Tuning a nanobody against an HPt domain

A tyrosine on a loop is the landmark of this site on an HPt domain-containing protein from Cytophagales. Beside it lie helices that mix hydrophobic and charged side chains. All structures and binding effects described here come from computation, not from experiment.

Target: MADKELIDLNQVRKIAYQDPDFTKEILNISIQEIPKITREIKTALEKKDSEASKQAVHKIKPTFYTLGSDHFGDLAKKVQDHLADGGELDSVIGEIEEIIAIEPVIIEEIKKKLTLLQGI

Starting nanobody: QVQLVESGGGLVQAGGSLRLSCAASGSDSSVFGIGWYRQAPGKERELVAAIGVRSRGTYYADSVKGRFTISRDNAKNTVYLQMNSLKPEDTAVYYCAAESLFSDIDYWGQGTQVTVSS

The predicted pose of the binder on its target:
Amino acid sequence: MADKELIDLNQVRKIAYQDPDFTKEILNISIQEIPKITREIKTALEKKDSEASKQAVHKIKPTFYTLGSDHFGDLAKKVQDHLADGGELDSVIGEIEEIIAIEPVIIEEIKKKLTLLQGI
Amino acid sequence: QVQLVESGGGLVQAGGSLRLSCAASGSDSSVFGIGWYRQAPGKERELVAAIGVRSRGTYYADSVKGRFTISRDNAKNTVYLQMNSLKPEDTAVYYCAAESLFSDIDYWGQGTQVTVSS
Repeated sequence: MADKELIDLNQVRKIAYQDPDFTKEILNISIQEIPKITREIKTALEKKDSEASKQAVHKIKPTFYTLGSDHFGDLAKKVQDHLADGGELDSVIGEIEEIIAIEPVIIEEIKKKLTLLQGI
Repeated sequence: QVQLVESGGGLVQAGGSLRLSCAASGSDSSVFGIGWYRQAPGKERELVAAIGVRSRGTYYADSVKGRFTISRDNAKNTVYLQMNSLKPEDTAVYYCAAESLFSDIDYWGQGTQVTVSS
């Protein structure tokens, strides 16, 4: 309960130049794009495709940082760096599965933040 | 994929006006904004103004507030920067850029020179 916040709205606002309409747009895009990229990650892992896994994880990494989900941004960075260094895909499966598993939780948290911003 | 082409730069006297255009083609659903940046010789590129691609969000740097206006014509898929009361310190190459939620690769135009003489 008192662990890390998954979404840091102050970080999103910083990226959005403190503009409420930019803030909402970033959150709306994240809801639409995160599931697509997560599907790419899942497909790449199922095929044991190291390059596709690296590319898909690279793609989602900046989104985690934009949302203030630094734990998952760092996790994505770890996976990307490992694979870029020629590391085995099998040794980062656990990390990739964590990234896949957070999708429904992060989407729900983004929706909560959007509801909060509607009242503002 | 998004391509951006700037136009409207030139030489103008201090106190004058110019209107820059950024014509966009293609699409990328992860793009949330179009911004105008400028880079004077020997200086870092700085964001001047930004507008949302699907929202009414705007941003202006303090140095241009009240003088510059960013706008969008959705029918032409074009973003404009109206620059009034120009000063010599506004002299720079102006770039439009699209910012995406993903990737380290930003979409940038080629740039257009604005020169403001005393």

Residues are numbered sequentially along each chain, without an antibody numbering scheme. Initially, the binder's Leu47, Tyr59 and Glu99 meet that target tyrosine, Tyr17. Binder Phe32, Leu101 and Phe102 lie against the helices, and binder Arg54 forms a salt bridge with target Glu25. Every mutation is made in the binder, on the running best.

1. T58I+S100R. Thr58 in CDR2 grazes target Asp19 and Phe22, while Ser100 in CDR3 has no stable contact. Predicted affinity goes up, and both mutations are kept. Neither new side chain adds a contact, but binder Leu101 now reaches target Ile26, and binder Phe102 gains target Ile34 and a backbone hydrogen bond to Thr63. CDR3 may be better seated, though neither mutation can be credited alone.

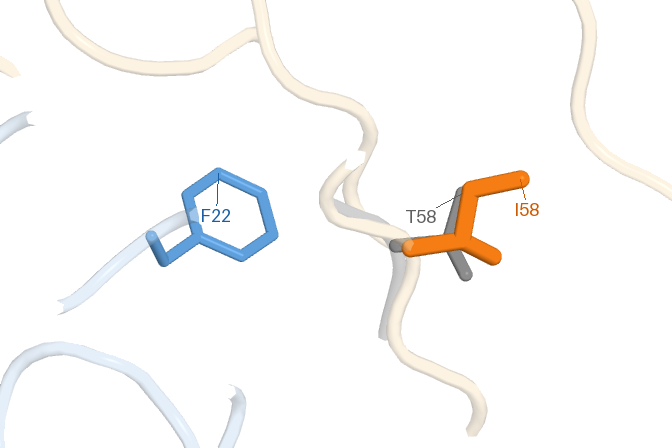
T58I beside target Phe22, with the old side chain gray, the new one orange and the target blue. These views use one predicted model apiece and draw its polar contacts as dashes; a bond that most other predictions lack is treated as absent in the text.

2. G57D. Gly57 in CDR2 lightly brushes target Asp19, Asp21 and Phe22. The mutant's modelled binding falls far short of the running best, and it is dropped. No reliable pose emerges. Aspartate would add bulk and negative charge beside two target carboxylates, and it lacks glycine's backbone freedom; any of these could matter.

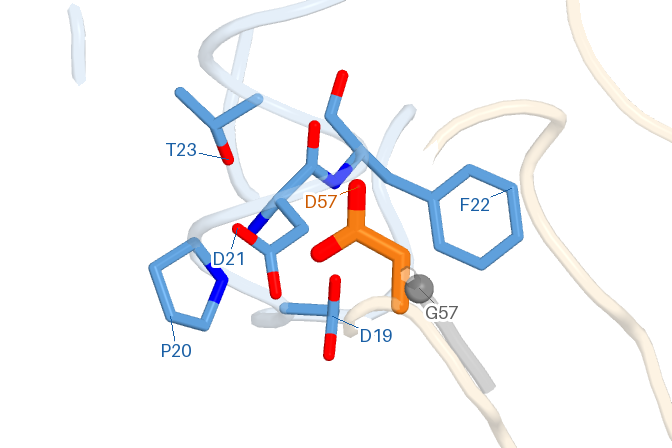
G57D laid onto the earlier design's pose, with target residues Asp19 through Thr23.

3. S30T. Ser30 in CDR1 makes only glancing contact with target Ile29. According to the prediction, S30T makes the binder better at holding the target, so it is carried forward. Thr30 rests against target Glu33, and binder Phe102 gains target Ile60. The added methyl group probably fills a little space at the edge of the interface while preserving the hydroxyl.

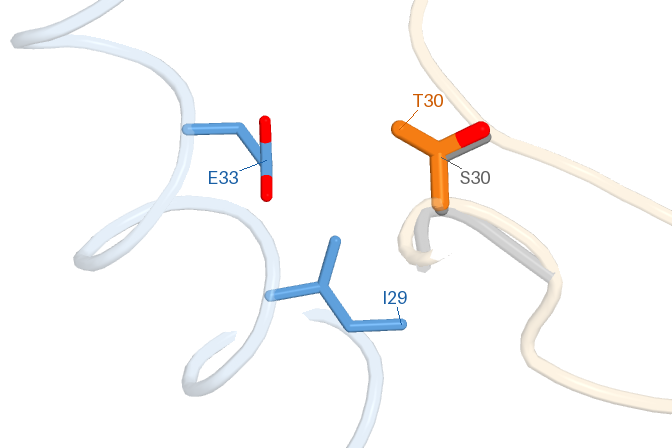
S30T with target Ile29 and Glu33.

4. D104I. Asp104 in CDR3 forms a salt bridge with target Lys61. The computed verdict is an impaired binder, and Asp104 stays. Isoleucine cannot pair with lysine and finds no lasting partner. Although binder Ala50 gains target Phe22, binder Phe102 loses target Ile34, Ile37 and Ile60, suggesting that the salt bridge also helps position CDR3.

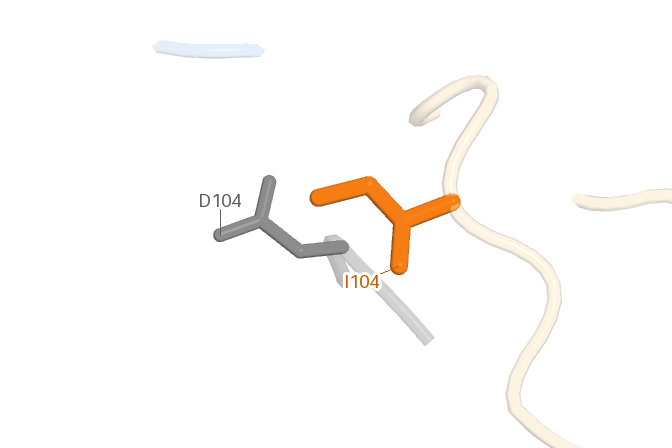
D104I, with the old binder laid onto the new pose and no target residue close enough to draw.

5. G57A. This adds a methyl group where Gly57 skims target Asp19, Asp21 and Phe22. For predicted binding, G57A is strongly detrimental and is discarded. Ala57 presses on target Asp21 and Phe22, while binder Ser55 loses Asp21. Since alanine is uncharged, the likelier trouble at this position is tight space or a backbone shape that needs glycine.

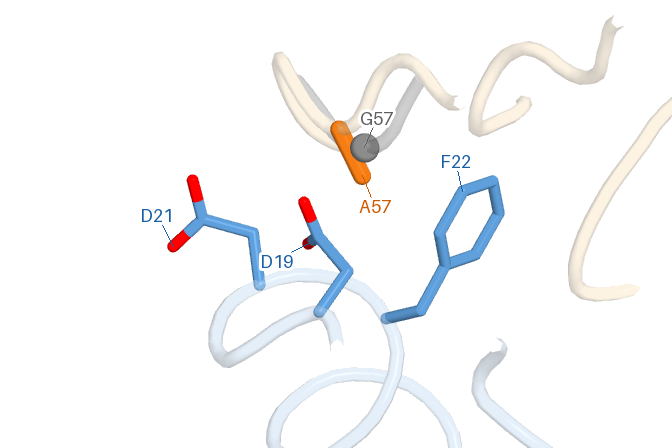
G57A with target Asp19, Asp21 and Phe22.

6. F102Y. Phe102 lies among target Glu33, Ile34, Ile37, Lys59, Ile60 and Thr63, with a backbone hydrogen bond to the last. Against the running best, the mutant loses on predicted affinity and is set aside. Tyr102 gives up those contacts for target Pro62, and a new hydrogen bond from binder Leu101's backbone to target Thr66 does not make up the difference. The isoleucine-lined pocket probably accommodates a polar hydroxyl poorly.

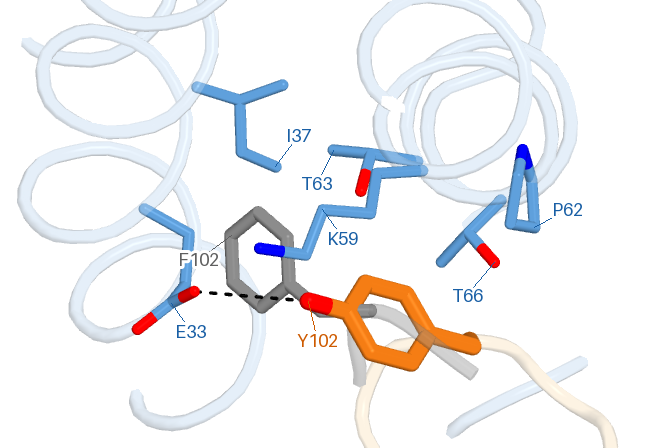
F102Y, with the old binder laid onto the new pose, near target Glu33, Ile37, Lys59, Pro62, Thr63 and Thr66.

7. G33V+S55H. Gly33 in CDR1 just reaches target Phe22, and Ser55 in CDR2 sits against target Asp21. Predicted affinity goes down sharply, so neither is kept. Val33 contacts target Phe22, while His55 touches Asp21 and Phe22 and hydrogen-bonds to Glu25. However, binder Phe32 loses target Phe22, binder Ala50 loses Tyr17, and binder Phe102 trades Ile34 for Ile29. Crowding is plausible, but the blame cannot be assigned to either mutation.

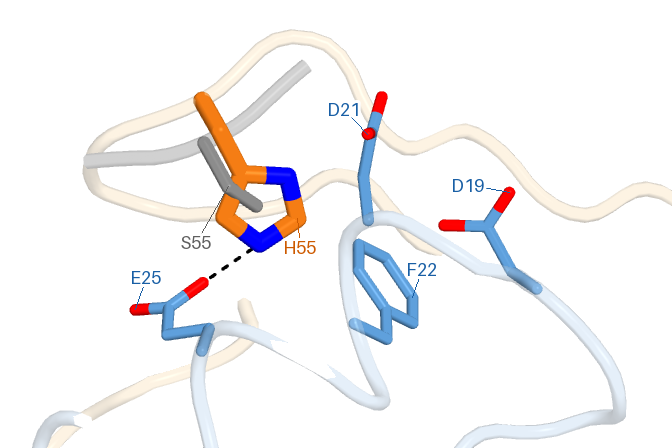
S55H with target Asp19, Asp21, Phe22 and Glu25.

8. G57R+I58L. Both old residues lie lightly against target Asp19 and Phe22, with Gly57 also near Asp21. The mutant is predicted to underperform the running best by a wide margin and is rejected. The model finds no trustworthy pose, despite arginine's charge complementing the nearby aspartates. Losing glycine could suffice, as G57A suggests, although I58L may contribute.

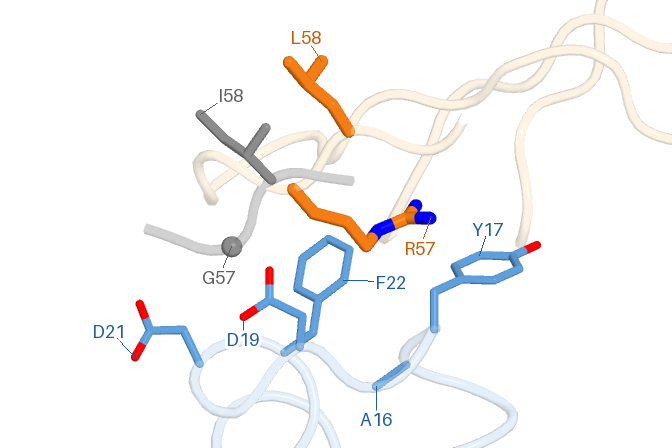
G57R+I58L with target Ala16, Tyr17, Asp19, Asp21 and Phe22.

9. F32M. Phe32 in CDR1 packs against target Phe22 and Ile26. In the prediction, F32M makes the binder much worse at holding the target, and Phe32 remains. Methionine keeps both partners, yet binder Ala50 loses target Tyr17 and binder Phe102 loses target Ile34 and Ile60. A flat, rigid ring may brace the interface in a way that a flexible chain cannot.

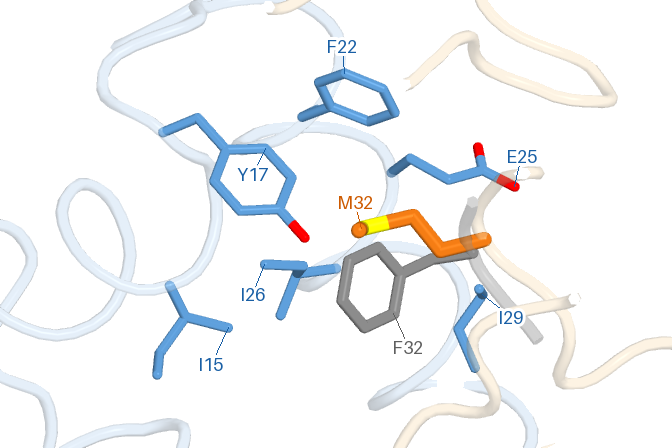
F32M with target Ile15, Tyr17, Phe22, Glu25, Ile26 and Ile29.

10. R56S. Arg56 in CDR2 has only marginal contact with target Asp21. The computed verdict is a roughly equivalent binder, and the running best is unchanged. Serine touches Asp21 just as faintly. The arginine apparently contributes little, a reminder that nearby opposite charges need not form a useful salt bridge.

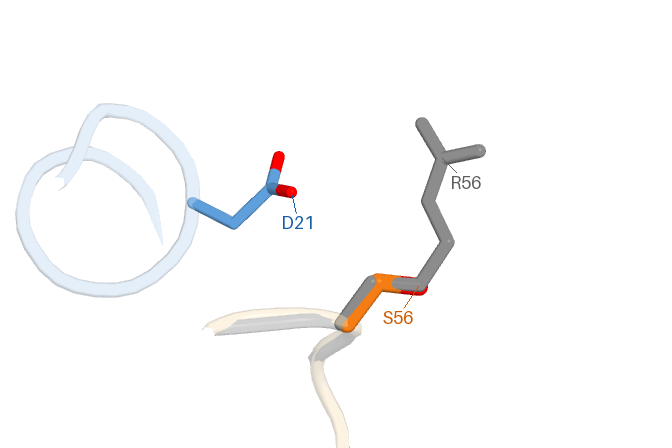
R56S with target Asp21.

11. G33L. Gly33, having no side chain, scarcely meets target Phe22. As far as modelled binding goes, G33L is beneficial, and it joins the running best. Leu33 nestles against target Tyr17 and Phe22, and the binder's framework Tyr37 gains a hydrogen bond to Tyr17. Binder Thr30 gains target Ile29, binder Phe32 trades Phe22 for Glu25, and binder Ala50 loses Tyr17. Leucine probably fills a gap between the two target rings. Valine, shorter and branched nearer the backbone, reached only Phe22, though S55H clouds that comparison.

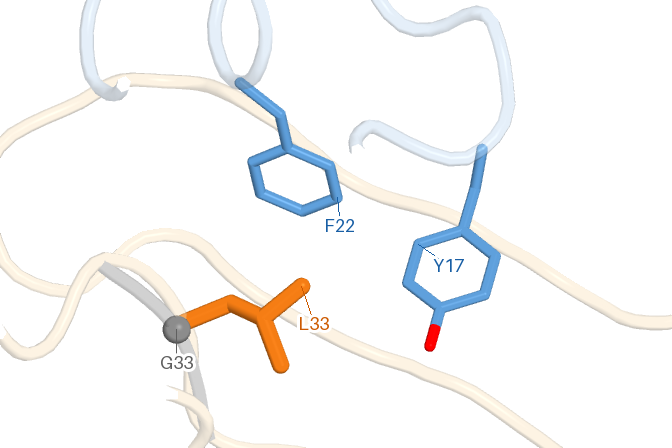
G33L with target Tyr17 and Phe22.

12. S103G. Ser103 in CDR3 sits at the fringe of target Lys59 and Pro62. Against the running best, the mutant loses heavily on predicted affinity and is not retained. Gly103 grazes only Pro62. Binder Phe102 loses target Ile34, binder Tyr37 loses its bond to Tyr17, and binder Phe32 returns from Glu25 to Phe22. Serine's own contacts hardly explain so large an effect; glycine may loosen the loop beside Phe102.

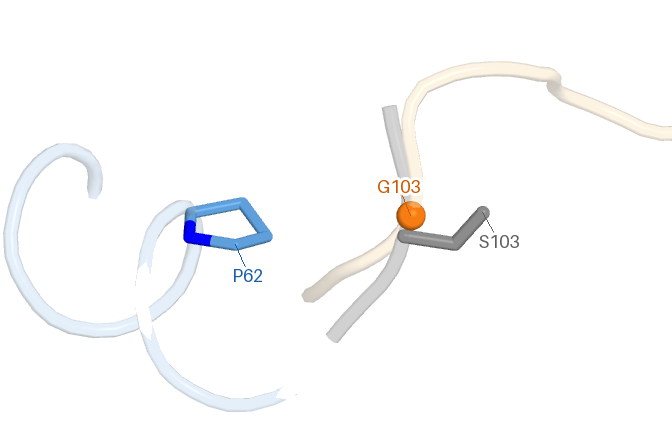
S103G with target Pro62.

13. G57V. Valine replaces the glycine bordering target Asp19, Asp21 and Phe22. Predicted affinity drops steeply, and the mutation is dropped. No dependable pose is found. A hydrophobic side chain might seem suited to Phe22, but this result again points to limited room or a need for glycine's backbone angles.

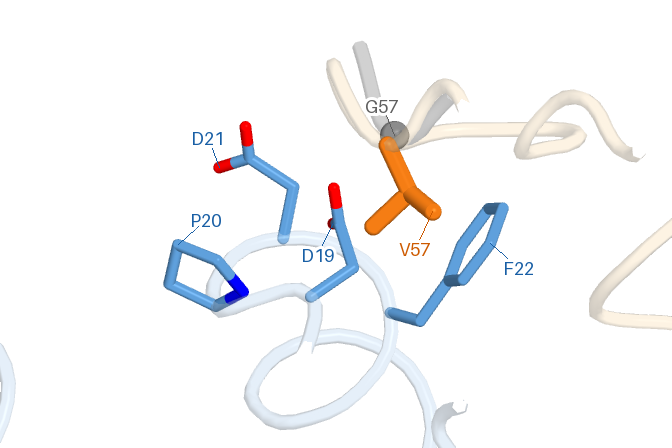
G57V laid onto the earlier design's pose, with target Asp19, Pro20, Asp21 and Phe22.

14. L101F. Leu101 in CDR3 lies against target Ile26 and Ile29. The mutant's computed binding trails the running best, so leucine stays. Phe101 keeps both partners and adds target Ser30, Glu33 and Thr63. Meanwhile, binder Phe102 exchanges target Glu33 for Pro62, binder Ser103 gains Ile15, binder Phe32 moves from Glu25 to Phe22, and binder Tyr37 loses its bond to Tyr17. The larger ring seems to win its contacts by displacing its neighbors.

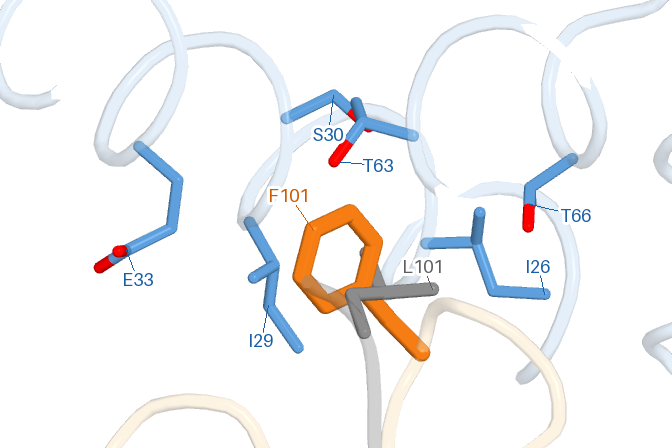
L101F with target Ile26, Ile29, Ser30, Glu33, Thr63 and Thr66.

15. I51V. Ile51 in CDR2 only brushes target Phe22. According to the prediction, I51V leaves the binder about as good at holding the target, and it is not adopted. Val51 makes the same faint contact, so the deleted methyl group probably does little for the interface.

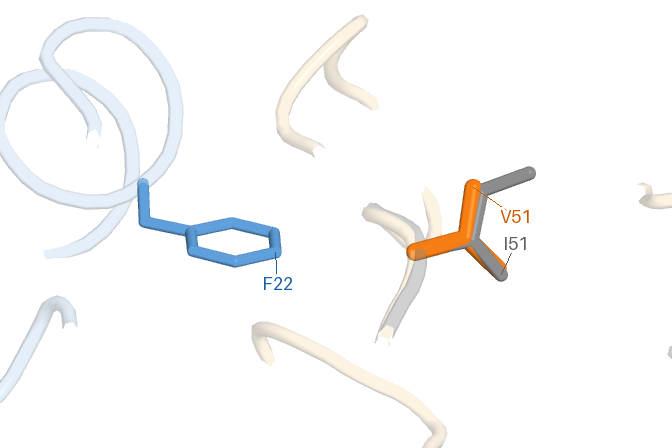
I51V with target Phe22.

16. G57A. The mutation is now made with Leu33 present, where Gly57 still skirts target Asp19, Asp21 and Phe22. The computed verdict is a severely impaired binder, and glycine stays. Ala57 again meets target Asp21 and Phe22 as binder Ser55 loses Asp21, and binder Phe32 also loses target Glu25. The constraint appears to be local, since the changed packing around Phe22 does not relieve it.

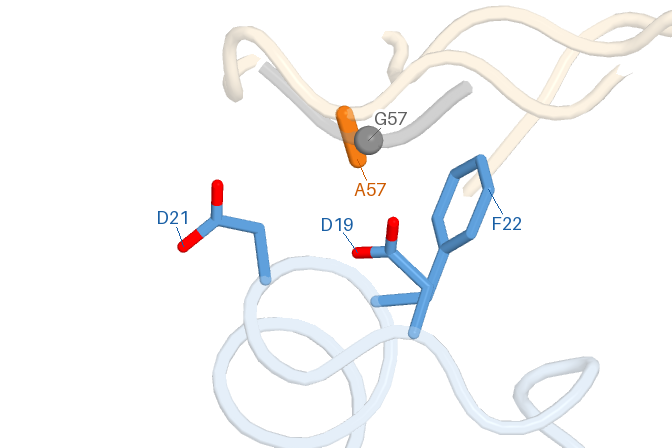
G57A with target Asp19, Asp21 and Phe22.

The best design overall is mutant 11, carrying S30T+G33L+T58I+S100R. It is predicted to bind far better than the starting nanobody, with a confidently modelled interface.

Final nanobody: QVQLVESGGGLVQAGGSLRLSCAASGSDSTVFLIGWYRQAPGKERELVAAIGVRSRGIYYADSVKGRFTISRDNAKNTVYLQMNSLKPEDTAVYYCAAERLFSDIDYWGQGTQVTVSS

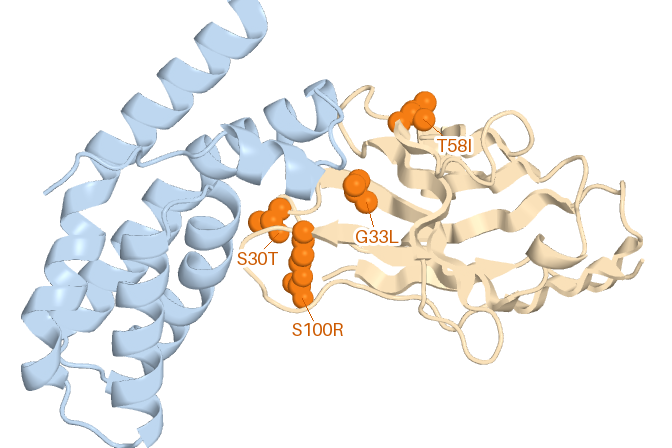
The final complex, with the target pale blue, the binder pale orange and side chains that differ from the start shown as orange spheres.

The predictions favor a binder that fits two hydrophobic regions closely. At target Tyr17 and Phe22, they favor leucine at binder position 33, alongside packing from binder Leu47, Ala50 and Tyr59 and hydrogen bonds to Tyr17 from binder Tyr37 and Glu99. On the helices, they favor phenylalanine at binder position 102 among target Ile34, Ile37 and Ile60, leucine at 101 against target Ile26 and Ile29, and an aromatic ring at 32 against target Glu25 and Ile26.

Around these regions, the favored design pairs binder Asp104 with target Lys61 and binder Arg54 with target Glu25, and sets the small Thr30 against target Ile29 and Glu33. Binder Ile58 and Arg100 help only as a pair, so far as these mutants show, while positions 51 and 56 tolerate the smaller residues tried.

The predictions argue against replacing Gly57, putting glycine at 103 or methionine at 32, enlarging Leu101, adding a hydroxyl to Phe102, removing the charge at 104, or combining Val33 with His55. Extra contacts tend to help here only when the binder's Phe102 keeps its place in the pocket.